Antibody Fv variants against an ABM domain-containing protein

Target, an ABM domain-containing protein: MTITVNILYQGEGEKAHLFADEMVSSGLVYKIRQQSGNLRYEYFVPLDNQQAILLIDEWENQEAIDIHHKSPMMTKIAELREKYQLRLKVTRYQQID

Starting Fv, numbered sequentially along each chain: VH: QVQLQESGPGLVKPSETLSLTCTVSGFSISNQILHWVRQAPGKGLEWLGVILSKDLVNYNTPFTSRLTISVDTSKNQFSLKLSSVTAADTAVYYCARMFLLEFHHWGQGTLVTVSS VL: EIVLTQSPDFQSVTPKEKVTITCRASQSVGNGLHWYQQKPDQSPKLLIKHASTLVSGIPSRFSGSGSGTDFTLTINSLEAEDAATYYCQQFFNPPITFGQGTKLEIK

The predicted pose of the binder on its target:
């Protein structure tokens, strides 16, 4: 069953935006999108919280997420989250039908 | 107000190293994502690359062996070196600030001519 | 590498006409495409971001549409000041790439 993970990134000033820019500019987002089972990896700016960045992160199943979480890419993501001193709010959804 | 200004020699001899500096004012460079882009006379825009940290760069494929992009935070400067230049490297060179995946701020550009 | 192919390369147009410029990507870029205007001896100016969002301060005669692989920049009722070269640019995957450009001239 398809699983969607919404991650709301919040930081001081422009830090969440700079995090997203670095994720894209480094090529890391492209590598994540090429991982088996990744269906979507996309950033958004919420209209009523423009300092934040929302990630919509969608996978075919939990096994694909578990493999992603063990990858060297997660180490790089963790480093960037710390670099920009971000807070995260994570919400998981499962596709209905 | 963010301002970007490219500087460097306007003429470089073939086989030598092209060296440019982008001076940033209005913000500290340590919180900016800056790219190099060039444009040969009468031609289109070509992305060269970005440096994200001392050991993290992303260079356009044709330039990976010749291009070095660096940062000097004490001088608020962003630099480009392109080795082994030929006439094909003649271009206007721009630095540009990325924010929200958009290039809103560009320097004025500096023409570098590669000629004997 | 994602290749962007613009059409036409050049167009001579009369003021007040509608102008359409296309950009085709070699693979899907979602909405990850921008349009720039560049006048002679000037740096590029961002017109349309994320395929269809008009940048603040850009005249409403400019619009963008499309997603995936096929994108269009439209100028409804061309003005003389719109004579320039127009570029599409994708930021979906590095390397960042630009279309070859479309030059508009006024008859």
């Amino acid at each position: 069953m398809t699983i969607t993970v919404n991650i709301l990134y919040q930081g001081e000033g422009e830090k969440a935006h700079l995090f997203a820019d670095e994720m894209v500019s480094s090529g890391l987002v492209y590598k994540i999108r090429q991982q088996s089972g990744n269906l979507r990896y996309e950033y958004f700016v919420p209209l009523d919280n423009q300092q934040a960045i929302l990630l919509i992160d969608e996978w075919e199943n939990q096994e694909a997420i578990d493999i992603h979480h063990k990858s060297p890419m997660m180490t790089k993501i963790a480093e960037l989250r710390e670099k920009y001193q971000l807070r995260l709010k994570v919400t998981r959804y499962q596709q209905i039908d | 107000q963010v301002q970007l200004q490219e500087s460097g020699p306007g003429l470089v001899k073939p086989s030598e190293t092209l060296s440019l500096t982008c001076t940033v004012s209005g913000f500290s460079i340590s919180n900016q994502i800056l790219h190099w882009v060039r444009q040969a006379p009468g031609k289109g825009l070509e992305w060269l690359g970005v440096i994200l940290s001392k050991d993290l760069v992303n260079y356009n494929t044709p330039f990976t062996s010749r291009l070095t992009i660096s940062v000097d935070t004490s001088k608020n400067q962003f630099s480009l070196k392109l080795s082994s230049v030929t006439a094909a490297d003649t271009a206007v060179y721009y630095c540009a600030r990325m924010f929200l995946l958009e290039f809103h701020h560009w320097g004025q550009g500096t023409l570098v001519t590669v000629s004997s | 590498e994602i290749v962007l192919t613009q059409s036409p390369d050049f167009q001579s147009v009369t003021p007040k006409e509608k102008v359409t410029i296309t950009c085709r990507a070699s693979q899907s870029v979602g909405n990850g495409l921008h349009w720039y205007q560049q006048k002679p001896d000037q740096s590029p100016k961002l017109l349309i971001k994320h395929a269809s969002t008009l940048v603040s301060g850009i005249p409403s005669r400019f619009s963008g549409s499309g997603s995936g692989t096929d994108f269009t920049l439209t100028i409804n009722s061309l003005e003389a000041e719109d004579a320039a070269t127009y570029y599409c640019q994708q930021f979906f995957n590095p390397p960042i790439t630009f279309g070859q450009g479309t030059k508009l001239e006024i008859k």

All structures and effects described here came from computational predictions of the interface, and none was measured.

The VH L101->N variant was predicted to bind less tightly than the starting design, which remained the baseline. In CDR-H3, the leucine had rested against target D21 and V24. Asparagine kept the backbone hydrogen bond to target D21 but lost the packing, which suggested that this spot needed a nonpolar side chain.

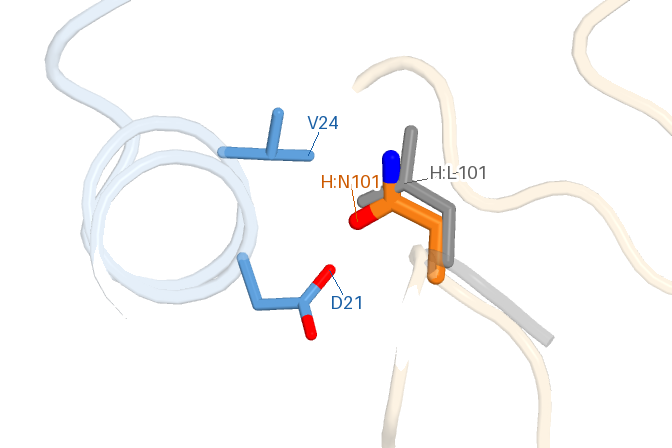
VH L101->N beside target D21 and V24, with the old side chain in gray, the new one in orange and target residues in blue. Here and below, any dashes link polar atoms that lie close in one sampled model; the discussion ignores those that don't recur across predictions.

With VH L52->H/VH M98->R/VL F92->Y, the target was expected to be held far more weakly, and the swaps were dropped. In the baseline, VH L52 in CDR-H2 lay against target E22, S25 and S26, VH M98 in CDR-H3 against target D21, and VL F92 in CDR-L3 against target R33. The variant could not be placed reliably on the target, and no single swap could be blamed.

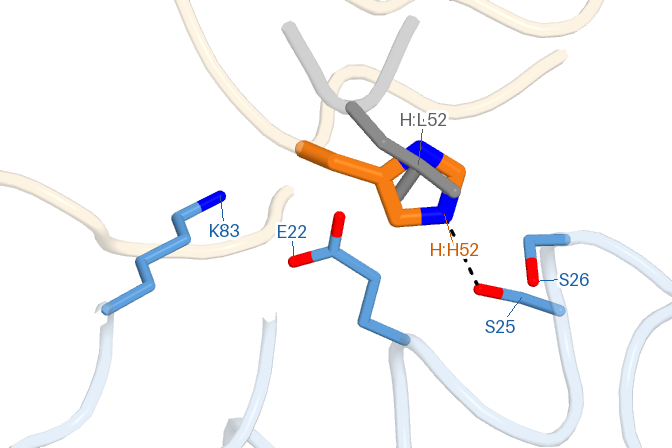
VH L52->H with target E22, S25, S26 and K83.

Versus the baseline, VH L52->F/VL F92->Y was predicted to bind better, and both swaps were carried forward. VH F52 covered target E22, S25 and S26 as leucine had, and added a backbone hydrogen bond to target K83. VL Y92 lost the backbone hydrogen bond to target R33 but lay against both Y30 and R33. The larger side chains may have fitted this helical surface more fully, though their contributions were not separated.

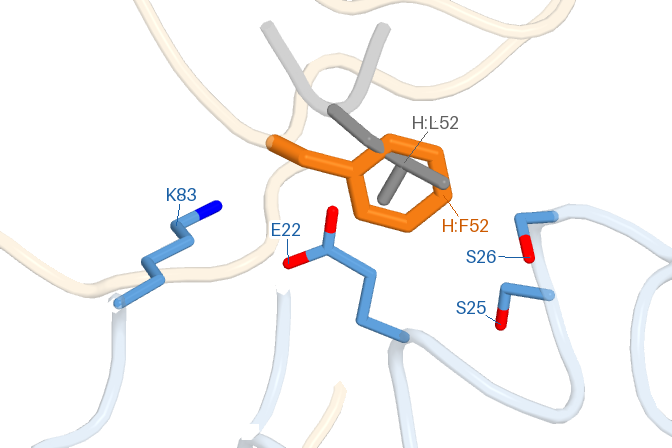
VH L52->F with target E22, S25, S26 and K83.

VH I33->R/VH R97->Q appeared highly detrimental to predicted binding and was discarded. VH I33 in CDR-H1 had sat against target L18, D21 and E22, while VH R97 in CDR-H3 had formed a salt bridge with target E14. No dependable model of the complex emerged. Crowding at the first position or loss of the positive charge at the second could have been responsible.

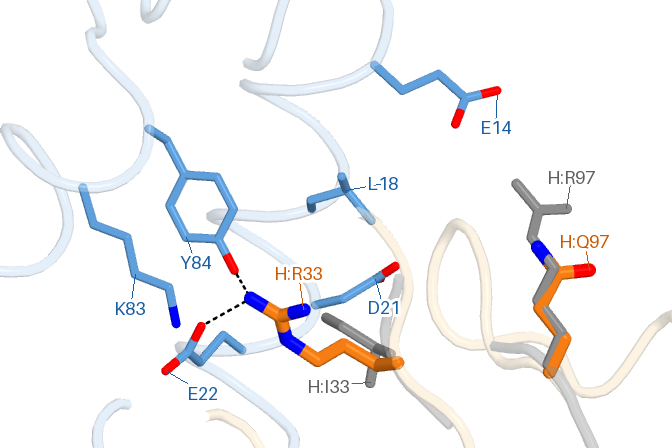
VH I33->R/VH R97->Q near target E14, L18, D21 and E22.

The VH N31->M/VH I33->K/VH L101->F variant was computed to bind far less tightly than the baseline and was not kept. VH N31 in CDR-H1 had only grazed target L18, whereas methionine reached target Y84. VH F101 retained the leucine's contacts and added target A20, Y43 and I53. VH K33, however, gave up the isoleucine's packing and brought a positive charge close to target K83. That plausibly outweighed the added contacts, although none of the swaps was tested alone.

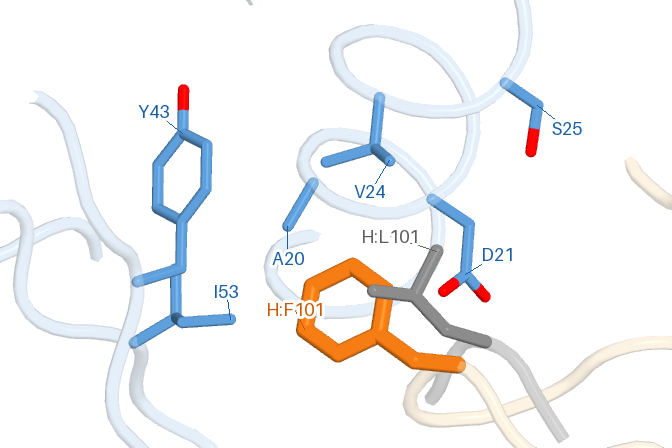
VH L101->F among target A20, D21, V24, Y43 and I53.

With VH N31->E/VH S53->D/VH F99->L, the target was expected to be held more tightly, and this became the baseline. VH S53 in CDR-H2 had hardly reached target K83, but aspartate formed a salt bridge with it, despite lying near the acidic target E22. In CDR-H3, VH L99 kept target E14 and exchanged H17 for L18. VH E31 still only brushed target L18, and VH F52 lost its backbone hydrogen bond. The salt bridge was a likely, though unproven, source of the gain.

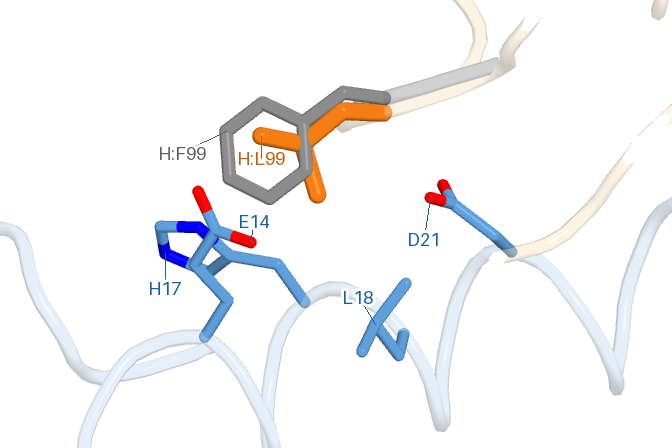
VH F99->L with target E14, H17, L18 and D21.

Versus the baseline, VH L56->Y was predicted to bind about equally well, so leucine stayed. This CDR-H2 residue had scarcely met target E22, while tyrosine lay across target E22 and S26. The extra contact brought no evident benefit.

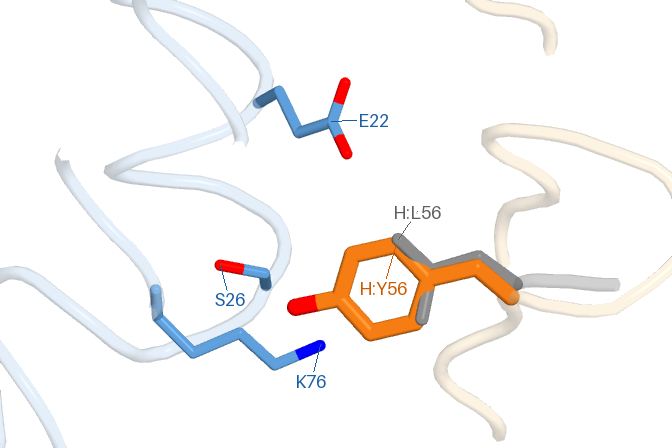
VH L56->Y near target E22, S26 and K76.

VH L56->T appeared beneficial to modelled binding and entered the baseline. Threonine made only glancing contact with target E22, just as leucine had, so the contacts did not explain the gain. A small polar side chain may simply have suited the edge of the interface.

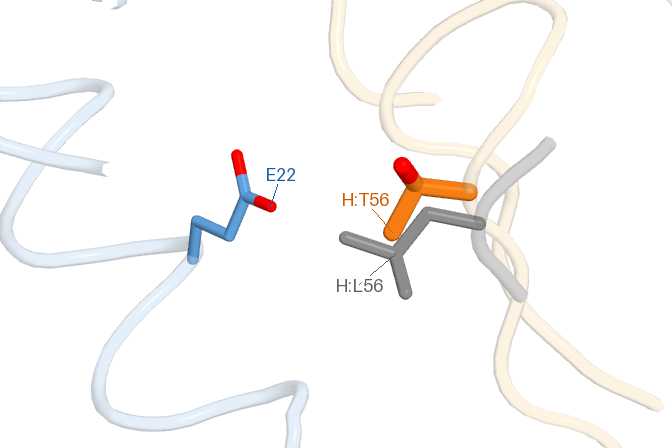
VH L56->T beside target E22.

The VL Q27->L variant was predicted to bind about as tightly as the baseline and was not adopted. The CDR-L1 glutamine had made a hydrogen bond to target Y30, and leucine found no lasting contact in its place. The bond therefore seemed dispensable, as hydrogen bonds often are where water can replace them.

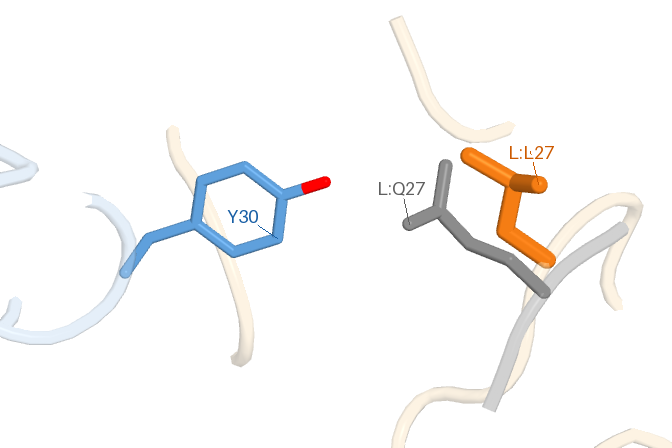
VL Q27->L with target Y30.

With VH I33->S/VH T56->S/VH M98->V, the target was expected to be held more weakly, and the baseline stood. VH S33 only skimmed target L18 and D21, and VH V98 hardly reached D21, where the larger residues had fitted closely. VH S56 gained hydrogen bonds to target E22 and K83, but VH N58 lost its bond to the backbone of target S25, and VH F52 traded target S26 for D21. The new polar contacts apparently did not make up for the lost packing.

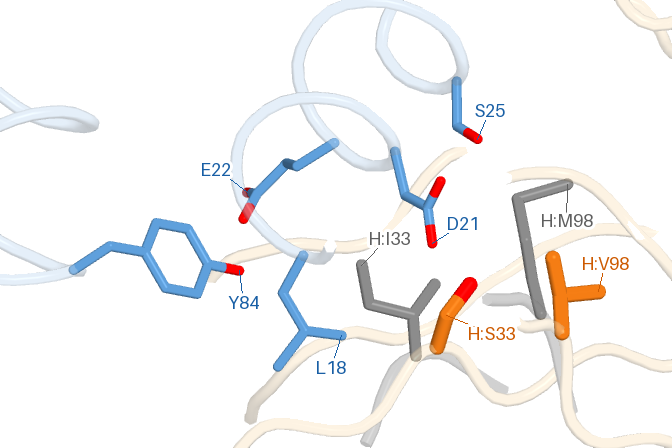
VH I33->S/VH M98->V with target L18, D21, E22, S25 and Y84.

Versus the baseline, VL N93->V was computed to bind about equally well and was left out. Valine leaned on target Y30 as the CDR-L3 asparagine had. VL P94 picked up contact with that tyrosine while VL Q27 and VL Y92 lost theirs, suggesting that the patch accepted more than one arrangement.

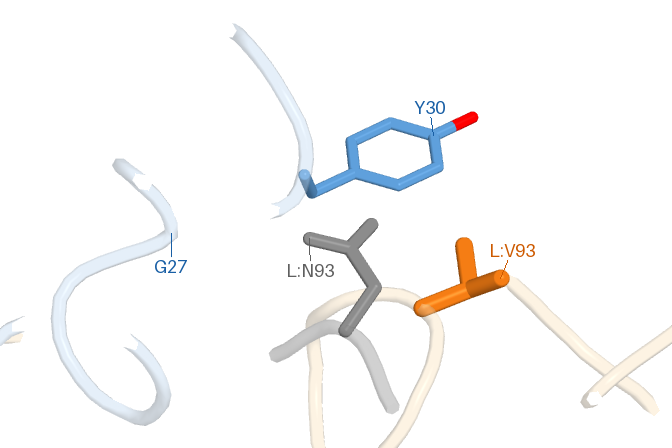
VL N93->V beside target G27 and Y30.

VH F52->R appeared severely detrimental to predicted binding, and phenylalanine was retained. The ring had covered target E22, S25 and S26, whereas the arginine variant gave no trustworthy bound structure. A flexible, charged side chain was probably a poor substitute for the flat ring, and target K83 nearby may have offset any attraction to E22.

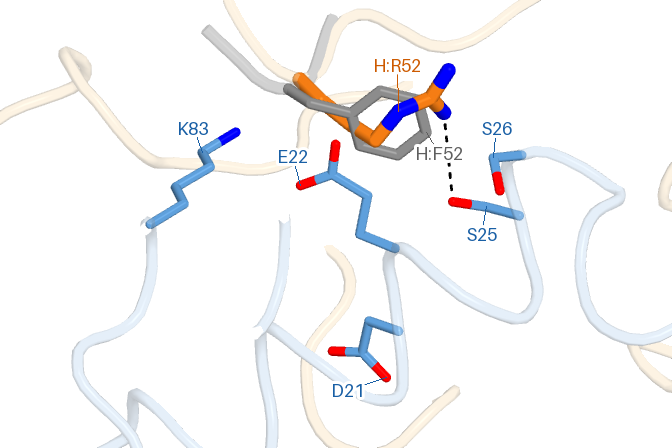
VH F52->R with target D21, E22, S25, S26 and K83.

The VH I33->S/VH M98->V variant was predicted to bind far less tightly than the baseline and was rejected. Both shorter side chains lost their close fit around target L18 and D21, and VH F52 again shifted from target S26 to D21. The earlier variant that also carried VH T56->S had lost less, so the hydrogen bonds from that serine may have cushioned the damage.

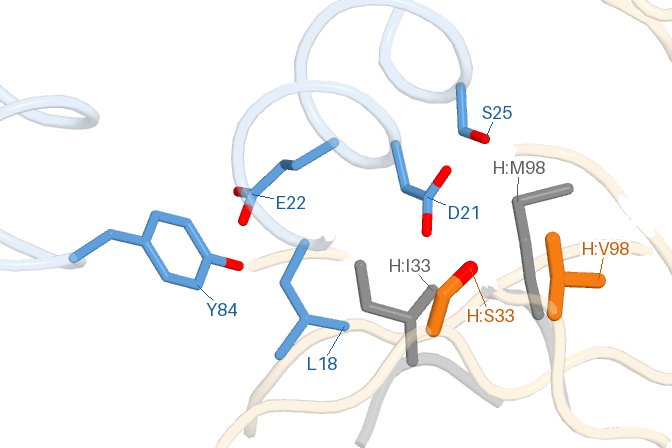
VH I33->S/VH M98->V near target L18, D21, E22 and S25.

With VH E31->V, the target was expected to be held about equally tightly, and glutamate stayed. Valine settled against target L18 and Y84, where glutamate had merely grazed L18, and VH F52 regained its backbone hydrogen bond to target K83. These additions made no clear difference, which suggested that VH position 31 was peripheral.

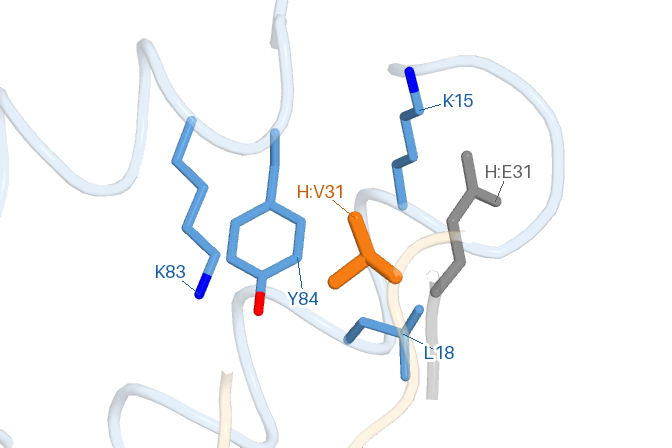
VH E31->V among target K15, L18, K83 and Y84.

Versus the baseline, VH L99->H/VL F91->Y was predicted to bind better, and both swaps were kept. VH L99 had touched target E14 and L18. Histidine lay against target E14 and H17 and also formed a hydrogen bond to H17, which a purely nonpolar side chain could not do. VL position 91 in CDR-L3 barely met target V24 with either ring. The contacts pointed to histidine as the likelier contributor, but the swaps were made together.

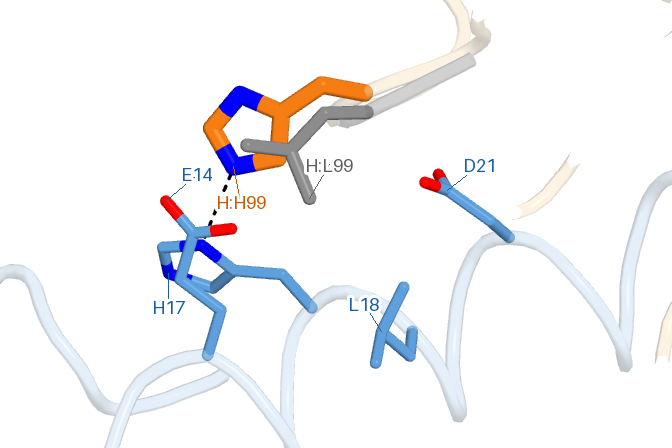
VH L99->H with target E14, H17, L18 and D21.

On this baseline, VH I33->S/VH M98->V appeared detrimental to computed binding and was dropped. Close contact with target L18 and D21 again dwindled to a light touch, while VH F52 lost its packing on target S26 and VH D53 its packing on target K83. Gains elsewhere, including a hydrogen bond from VH T56 to target K83 and contact between VL P94 and target S25, seemed insufficient to compensate.

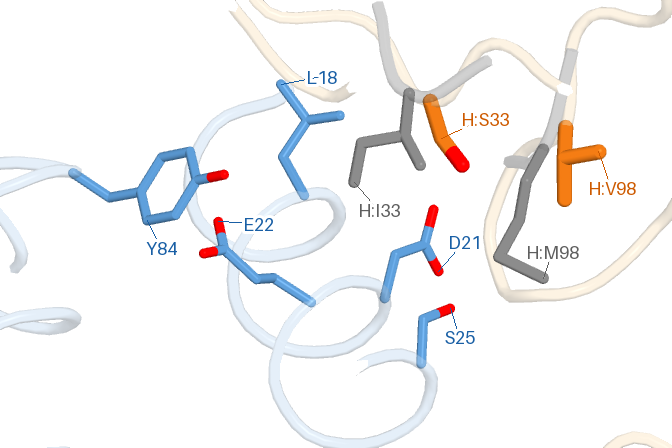
VH I33->S/VH M98->V alongside target L18, D21, E22 and Y84.

The VH I33->S/VH M98->V/VH H99->F variant was predicted to bind far less tightly than the baseline, which stayed unchanged. The two small residues again made little contact, and VH L101 no longer rested on target D21. VH F99 spanned target E14, H17 and L18 but lacked the hydrogen bond to H17. Only VH H99->F distinguished this variant from the preceding one, so the larger loss argued for histidine, at least in this weakened setting.

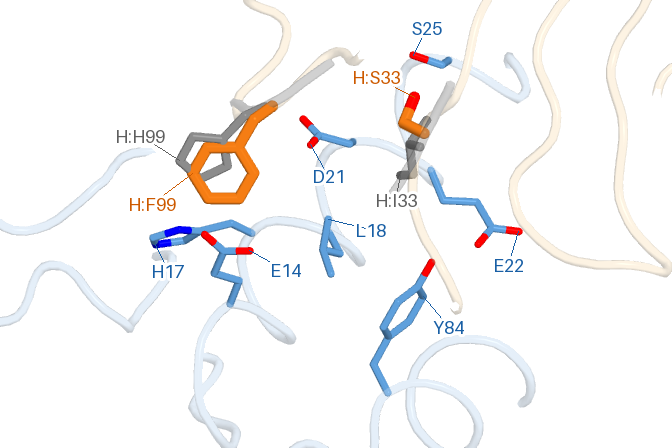
VH I33->S/VH H99->F with target E14, H17, L18, D21 and S25.

With VH F52->V, the target was expected to be held far more weakly, and the swap was not kept. Valine reached target E22 but not S25 or S26. Packing also disappeared between VH D53 and target K83, VH H99 and target H17, and VH L101 and target D21. A large side chain here apparently helped seat both CDR-H2 and CDR-H3.

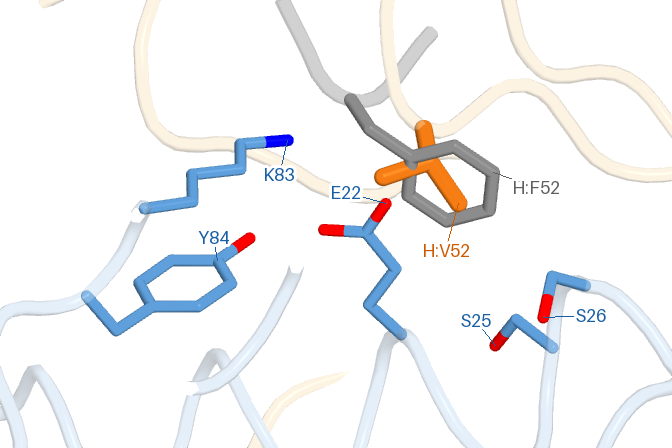
VH F52->V near target E22, S25, S26, K83 and Y84.

The best design overall carried VH N31->E/VH L52->F/VH S53->D/VH L56->T/VH F99->H/VL F91->Y/VL F92->Y. It was predicted to bind far better than the starting Fv, and its interface was modelled with confidence.

Final Fv: VH: QVQLQESGPGLVKPSETLSLTCTVSGFSISEQILHWVRQAPGKGLEWLGVIFDKDTVNYNTPFTSRLTISVDTSKNQFSLKLSSVTAADTAVYYCARMHLLEFHHWGQGTLVTVSS VL: EIVLTQSPDFQSVTPKEKVTITCRASQSVGNGLHWYQQKPDQSPKLLIKHASTLVSGIPSRFSGSGSGTDFTLTINSLEAEDAATYYCQQYYNPPITFGQGTKLEIK

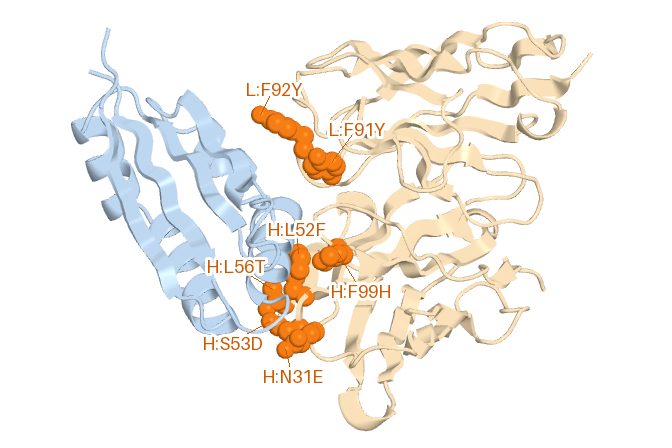
The whole final complex, with the target in pale blue, the binder in pale orange and side chains that differ from the start as orange spheres.

Taken together, the predictions favored substantial nonpolar side chains against the target helix running from H17 to S26. These were phenylalanine at VH 52 over target E22, S25 and S26, the pair VH I33 and VH M98 over target L18 and D21, and leucine at VH 101 against target D21 and V24. The acidic target D21 took hydrogen bonds from the backbone of VH L100 and VH L101.

Around that core, the favored designs had well-placed polar partners: histidine at VH 99 for target H17 and aspartate at VH 53 for target K83, with a small threonine at VH 56. They also kept the salt bridge from VH R97 to target E14 and the hydrogen bond from VH N58 to target S25, though neither was tested alone. VL Y92 lay against target Y30 and R33, while VL 27, VL 93 and VH 31 tolerated the single swaps tried.

The predictions went against shrinking VH 33 and VH 98 together, placing valine or arginine at VH 52, and placing asparagine at VH 101. Every variant that introduced lysine or arginine at VH 33, 52 or 98 fared far worse, despite the acidic target residues nearby, although most carried other swaps too. Extra contact at the rim counted for little compared with preserving the fit along the helix.